# Interface changes in a nanobody designed against a Fulvivirga 5-fold beta-flower protein

The starting design was a 125-residue nanobody (VHH) directed at a 5-fold beta-flower protein from Fulvivirga, or possibly one domain of it. All structures and outcomes described here were computed, and none was measured.

Target sequence: MIEVKNNSGQVLFKIENNTLTNNQGQELLFLDDGTVKNAGGRTLLTINGKDAISIMDDKPIISCVDGNIINLSGQVIGKVEGATTQEEMTFGAGGYILLA

Starting nanobody sequence: QVQLVESGGGSVQAGGSLRLSCAASGSLSNFAIVGWFRQAPGKEREGVAALFVAVGLPYYANSVKGRFTVSLDNAKNTVYLQMNSLKPEDTALYYCAAFGAGASSDSSPSNTDYWGQGTQVTVSA

The two are predicted to dock like this:
Amino acid sequence: MIEVKNNSGQVLFKIENNTLTNNQGQELLFLDDGTVKNAGGRTLLTINGKDAISIMDDKPIISCVDGNIINLSGQVIGKVEGATTQEEMTFGAGGYILLA
Amino acid sequence: QVQLVESGGGSVQAGGSLRLSCAASGSLSNFAIVGWFRQAPGKEREGVAALFVAVGLPYYANSVKGRFTVSLDNAKNTVYLQMNSLKPEDTALYYCAAFGAGASSDSSPSNTDYWGQGTQVTVSA
């Protein structure tokens, strides 16, 4: 069970089976081979290692380093816990920036 | 379900300004990305300017950076595109779009992505 948390420790989203859900159990985002997609199959972000990449200008918009969600100013704004791969961590950070 | 209706297009001389509006029939706060795309004759549709709604982070195509500004008024459910220093190469059909993360009531593909009908912008030399 992967949890995406804010800095207060509140769980905002959960990730299971490459699917990000909110606390109501709604499936919101899907990880597919390095891409973050909505339910309609539209790519919203791509993943390049620690960085989630904007489809608009191909630049990083958020990063996940050792589970810490880090904005472009270098501030830790949240955390991804329970992930076993970098791709899962970066997916969680991408969900944070898209939905939190 | 959300309907998007653009307005504010028209003809203008190079160097001029236009402000596009996109009125949504419902709340835009649940979308991941809202913004503007354009398609010139004989070209593929391209992203112009968008907002990552949750954080209010704007993104711009390099060709419009510094000249165009995207903004969202959540109280009015309206997305704006302020276009300054217009050039003939900005001539295109401009579409408002809203891309959701997931549907609150229906997960079909047609219910996550919404497009307006487009508004024409023509910039004469």
């Amino acid at each position: 069970m992967i949890e995406v948390k804010n800095n207060s420790g509140q769980v905002l989203f959960k990730i299971e089976n490459n699917t990000l859900t909110n606390n109501q159990g709604q499936e919101l985002l899907f990880l597919d081979d390095g891409t973050v997609k909505n339910a309609g199959g539209r790519t919203l972000l791509t993943i390049n290692g620690k960085d989630a990449i904007s489809i608009m200008d191909d630049k990083p918009i958020i990063s996940c380093v050792d589970g810490n969600i880090i904005n472009l100013s270098g501030q830790v704004i949240g955390k991804v816990e329970g992930a076993t791969t970098q791709e899962e961590m970066t997916f969680g950070a991408g969900g944070y920036i898209l939905l939190a | 379900q959300v309907q998007l209706v653009e307005s504010g297009g028209g003809s203008v001389q190079a160097g001029g300004s236009l402000r596009l509006s996109c009125a949504a029939s419902g709340s835009l706060s649940n979308f991941a990305i809202v913004g503007w795309f354009r398609q010139a004759p004989g070209k593929e549709r391209e992203g112009v300017a968008a907002l990552f709604v949750a954080v209010g982070l704007p993104y711009y195509a390099n060709s419009v950076k510094g000249r165009f500004t995207v903004s969202l008024d959540n109280a009015k459910n309206t997305v704006y595109l302020q276009m300054n220093s217009l050039k003939p190469e900005d001539t295109a059909l401009y579409y408002c779009a809203a891309f959701g993360a997931g549907a609150s009531s229906d997960s079909s593909p047609s219910n996550t992505d919404y497009w307006g009908q487009g508004t024409q912008v023509t910039v004469s030399a």

Residues are numbered sequentially along each chain, not by an antibody scheme. In CDR1, Ala32 and Ile33 rested against target Leu98 and Leu44, respectively. CDR2 covered a largely nonpolar surface, with Phe52 against target Leu45, Ser54, Ile61 and Leu98, and Val55 against target Ile97. In CDR3, the Gly100 backbone and Asp113 hydrogen-bonded to target Asn38, and Asp113 formed a salt bridge with target Arg42. Each trial altered the incumbent, the best design at that point, and was compared with it.

## Trial 1: F99M

The F99M variant was predicted to lose affinity. In CDR3, Phe99 had lain against target Arg42. Methionine kept that contact and reached target Leu44, but binder Phe52 lost target Leu45 and Ser54. A flat ring may support this region better than a flexible chain.

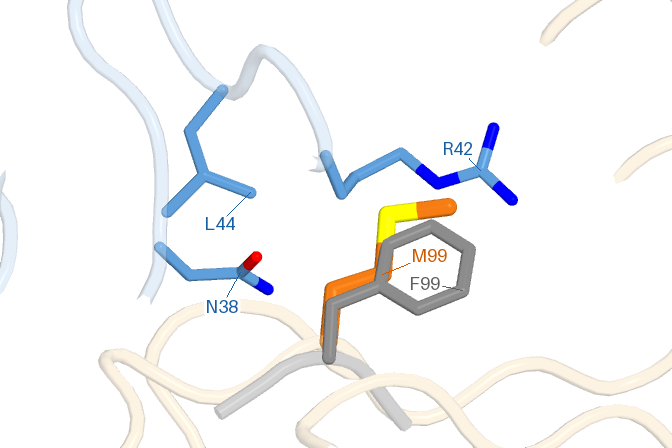
F99M is shown with target Asn38, Arg42 and Leu44, with the old side chain gray, the new one orange and target residues blue. Only one of the repeated predictions is pictured each time, with dashes for its possible hydrogen bonds; the text follows the consensus of the predictions, so the two can differ.

## Trial 2: I33P and G100L

Bearing I33P and G100L, the binder was predicted to bind less strongly. Pro33 met target Met56 in place of Leu44. Leu100 kept the backbone hydrogen bond to target Asn38, but binder Asp113 lost its own bond to that residue. The two effects could not be separated.

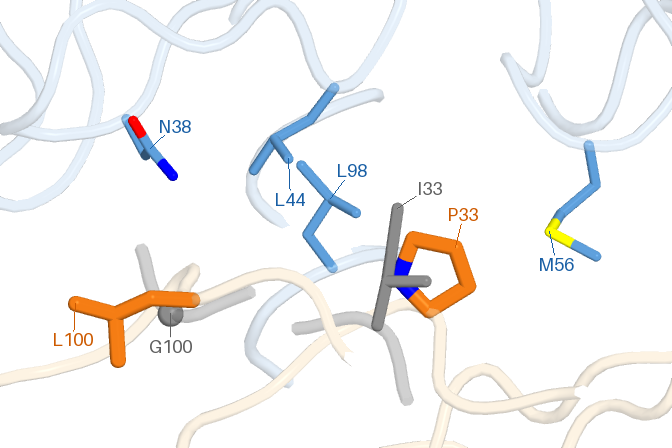
I33P and G100L are shown with target Asn38, Leu44, Met56 and Leu98.

## Trial 3: A32P

With A32P, binding was likely to be better. Proline retained alanine's contact with target Leu98, which binder Ile33 now also reached, and binder Gly102 gained a backbone hydrogen bond with target Leu28. A somewhat larger nonpolar residue may fit this leucine-rich surface more snugly. The variant became the incumbent.

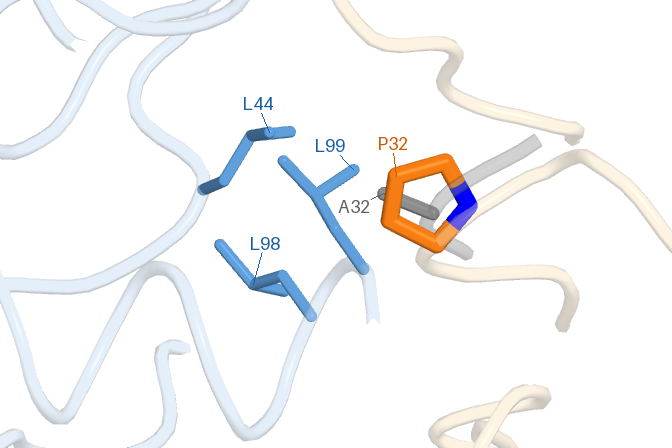
A32P is shown with target Leu44, Leu98 and Leu99.

## Trial 4: P109L

The P109L change seemed to hurt predicted binding. In CDR3, Pro109 had grazed target Ala39 and Gly40, whereas leucine made no lasting contact. Proline may also have helped to shape the loop.

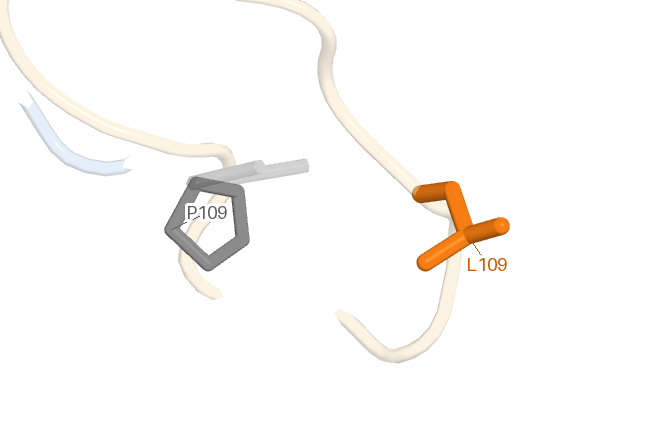
P109L is shown with the earlier binder superimposed on the new pose.

## Trial 5: P32V

The P32V variant's predicted affinity was roughly maintained. Valine also rested on target Leu98, although binder Ile33 lost that contact. This suggested that modest nonpolar bulk mattered more than proline's ring. The incumbent kept Pro32.

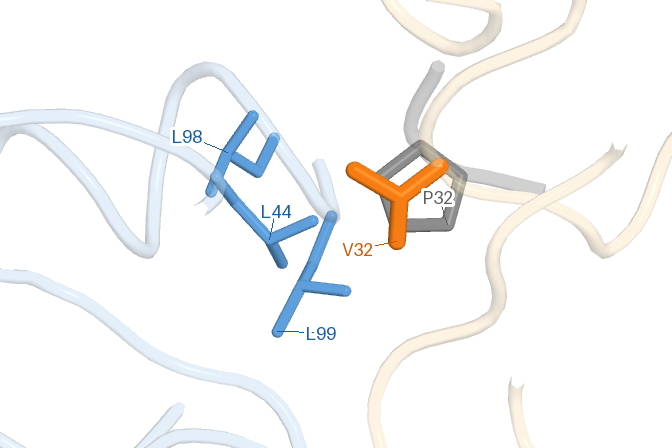
P32V is shown with target Leu44, Leu98 and Leu99.

## Trial 6: G100E

As for G100E, the binder ended up binding worse in the prediction. Glutamate preserved the backbone hydrogen bond to target Asn38 and added no contact of its own, so the contacts left the decline unexplained.

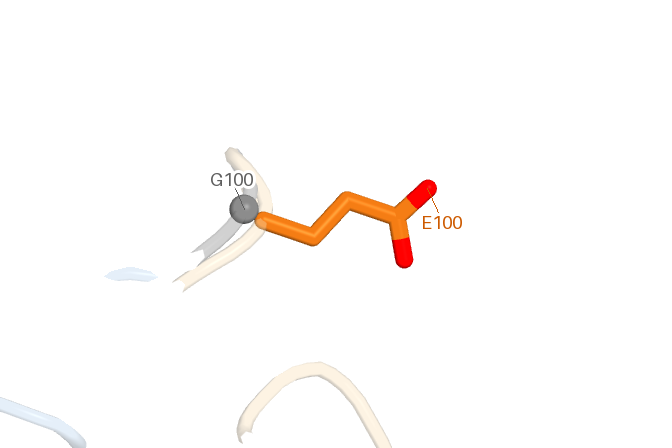
G100E is shown in close-up.

## Trial 7: I33W

The I33W variant was computed to lose affinity. Ile33 had touched target Leu44 and Leu98. Tryptophan left both for target Met56, which binder Ala50 no longer contacted. The indole was probably a poor fit for the space isoleucine had filled.

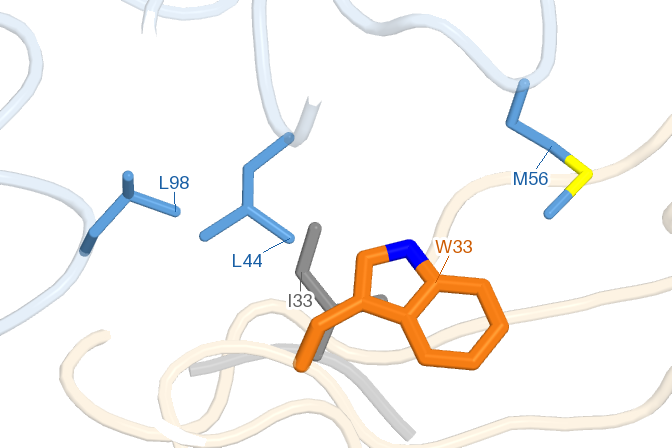
I33W is shown with target Leu44, Met56 and Leu98.

## Trial 8: G100S

Bearing G100S, the binder was expected to bind far less strongly. The backbone bond to target Asn38 again survived, while binder Phe52 lost target Ser54. Since small serine fared worse than glutamate, bulk alone was an unlikely cause. The loop may need a backbone conformation most accessible to glycine.

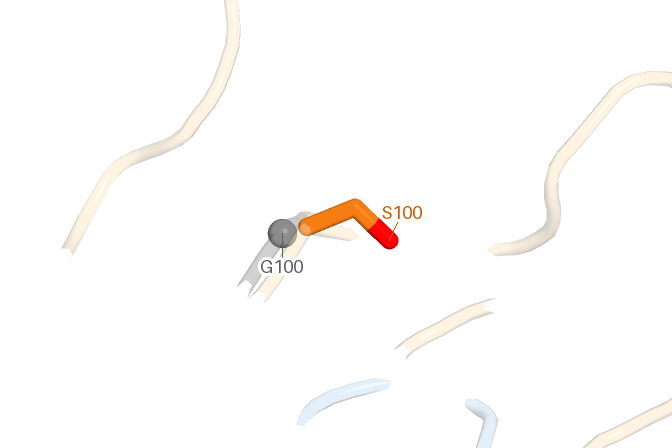
G100S is shown in close-up.

## Trial 9: A101V

With A101V, binding was likely to be poorer. Both residues touched target Leu28, but the backbone hydrogen bond between that leucine and binder Gly102 disappeared. The branched side chain may have kept the two backbones apart.

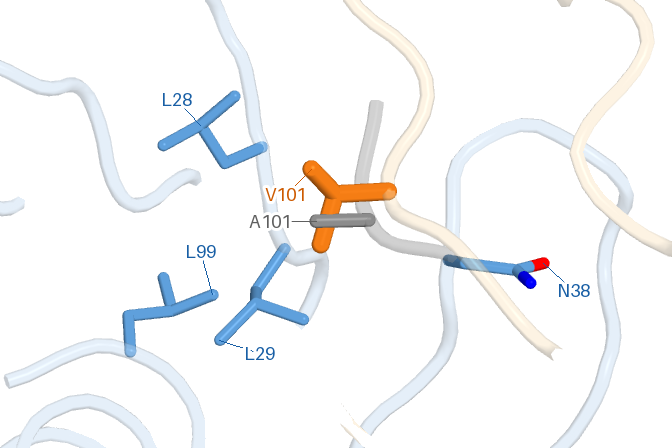
A101V is shown with target Leu28, Leu29, Asn38 and Leu99.

## Trial 10: D113I

The D113I change seemed to hurt predicted binding severely. Asp113 had bonded to target Asn38 and paired with target Arg42, and isoleucine's side chain could do neither. The variant could not be placed reliably on the target, suggesting that the carboxylate anchored CDR3.

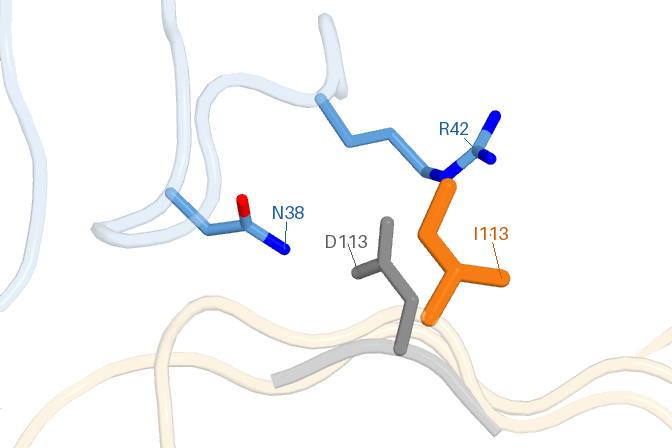
D113I is shown superimposed on the earlier pose, with target Asn38 and Arg42.

## Trial 11: N111D

The N111D variant's predicted affinity increased. Neither residue at this CDR3 position contacted the target consistently, although framework Phe37 of the binder gained a contact with target Met56. Any effect was presumably indirect, perhaps through charge or loop shape. Asp111 joined Pro32 in the incumbent.

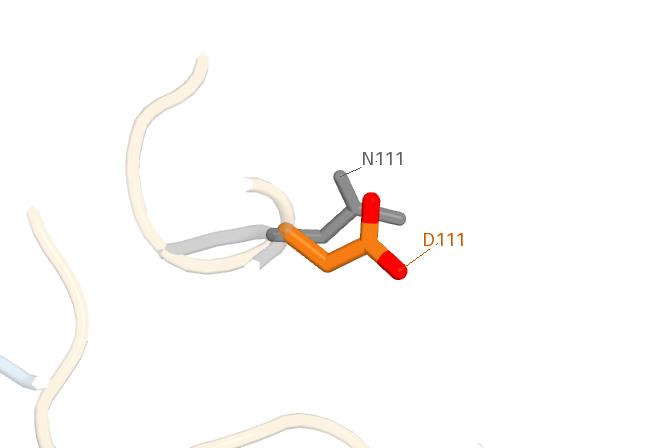
N111D is shown in close-up.

## Trial 12: S110R

As for S110R, the binder ended up with weaker modelled binding. Neither serine nor arginine engaged the target persistently, and binder Phe37 lost target Met56. Together with the preceding trial, this hinted that the segment preferred negative to positive charge.

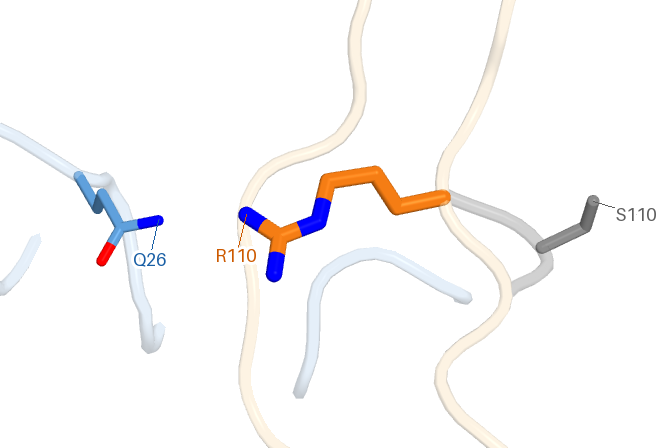
S110R is shown near target Gln26, with the earlier binder superimposed on the new pose.

## Trial 13: F52Y

The F52Y variant was predicted to gain affinity. The ring stayed against target Ile61 and Leu98 and exchanged target Leu45 for Ser54. Tyrosine also hydrogen-bonded to the backbone of target Leu44 and Ile55. Its hydroxyl probably satisfied polar groups within an otherwise oily site. Tyr52 was carried forward.

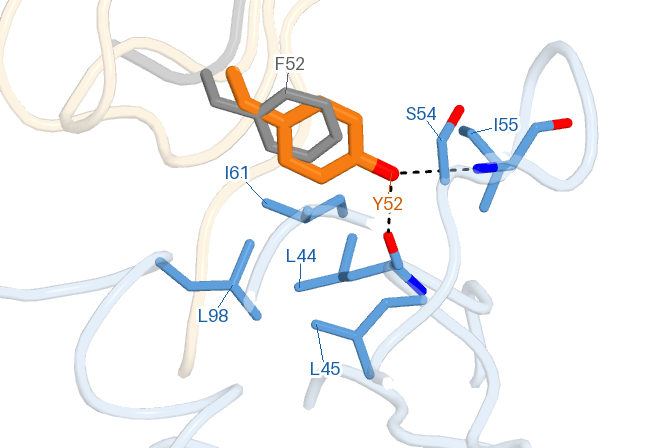
F52Y is shown with target Leu44, Leu45, Ser54, Ile55, Ile61 and Leu98.

## Trial 14: V55L

Bearing V55L, the binder was predicted to bind with much the same strength. Leucine, like valine, touched only target Ile97, so its extra carbon found no new partner. The incumbent kept Val55.

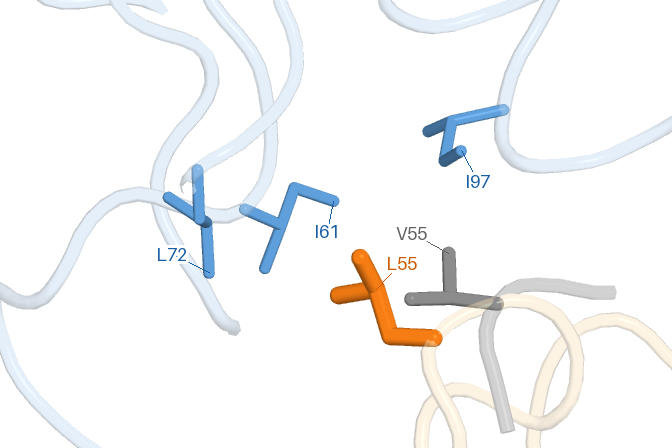
V55L is shown with target Ile61, Leu72 and Ile97.

## Trial 15: I33F and D113Y

With I33F and D113Y, binding was likely to be far poorer. The pair replaced the isoleucine beside target Leu44 and the aspartate bonded to target Asn38 and Arg42, and no dependable binding geometry emerged. Earlier substitutions at each position had been unfavorable, so either could have contributed.

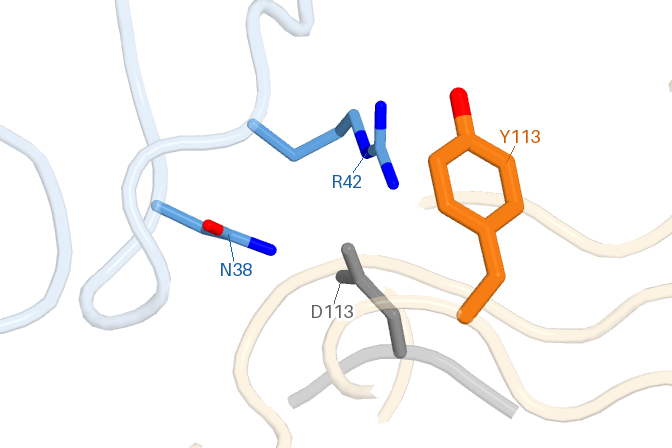
D113Y is shown with target Asn38 and Arg42.

## Trial 16: G102V

The G102V change seemed to do little to predicted binding. Gly102 had only brushed target Leu28 and Ala39, and valine settled against Leu28 without evident benefit. This CDR3 glycine tolerated a side chain, unlike binder Gly100, but the change was not retained.

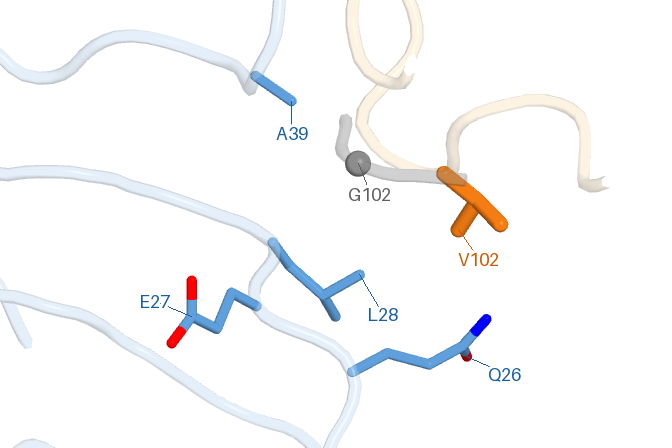
G102V is shown with target Gln26, Glu27, Leu28 and Ala39.

## Trial 17: I33Y

The I33Y variant's predicted affinity decreased sharply. Tyrosine abandoned target Leu44 for Ile55, while binder Phe37 and Thr112 lost their packing against target Met56 and Asn38, respectively. Like tryptophan, it apparently could not occupy isoleucine's place.

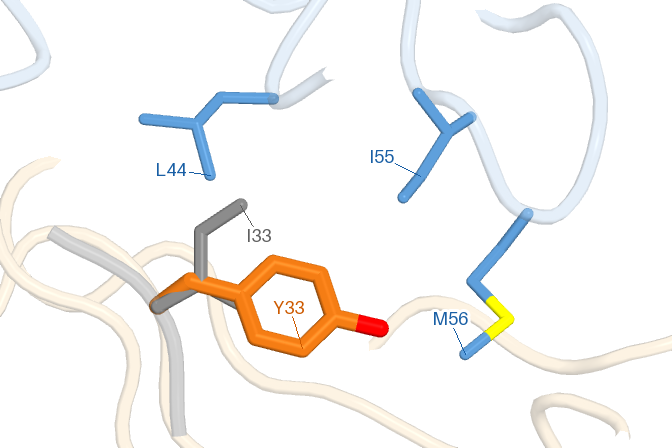
I33Y is shown with target Leu44, Ile55 and Met56.

## Trial 18: V55F and A103L

As for V55F with A103L, the binder ended up binding better in the prediction. Phe55 extended valine's contact with target Ile97 to Ile77, Tyr96 and Ala100. Leu103 lightly touched target Gln26 and Glu27, where alanine had made no regular contact. An unfavorable approach between binder Lys65 and target Lys59 also vanished. The broader hydrophobic coverage by Phe55 was a plausible cause, but neither change was tested alone. Both were retained.

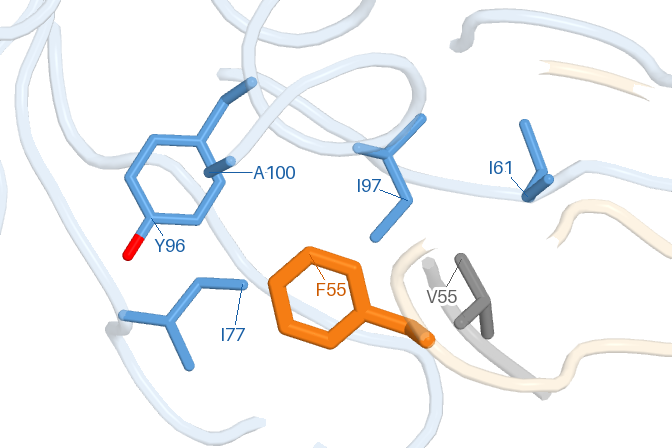
V55F is shown with target Ile61, Ile77, Tyr96, Ile97 and Ala100.

## Final design

The best design combined A32P, F52Y, V55F, A103L and N111D. It was predicted to bind far better than the start, with a confidently modelled interface.

Final nanobody sequence: QVQLVESGGGSVQAGGSLRLSCAASGSLSNFPIVGWFRQAPGKEREGVAALYVAFGLPYYANSVKGRFTVSLDNAKNTVYLQMNSLKPEDTALYYCAAFGAGLSSDSSPSDTDYWGQGTQVTVSA

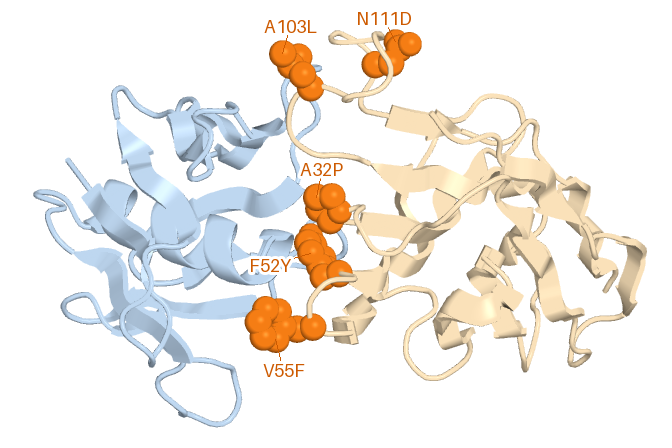
The final complex is shown with the target pale blue, the binder pale orange and side chains differing from the start as orange spheres.

## What the target wants from a binder

The predictions favored close nonpolar packing supported by well-placed polar groups. Against target Leu44 and Leu98, they favored proline or valine at binder position 32 and isoleucine at 33. Tyrosine suited binder position 52, combining ring packing with hydrogen bonds to the target backbone. Phenylalanine at binder position 55 covered the patch around target Tyr96 and Ile97, though its benefit was seen only alongside binder Leu103.

Around target Asn38 and Arg42, the predictions favored aspartate at binder position 113, phenylalanine at 99 and glycine at 100. Elsewhere in CDR3, they preferred Ala101, Pro109 and Asp111. They argued against aromatic residues at binder position 33, arginine at 110, every side chain tried at 100, and removal of the carboxylate at 113.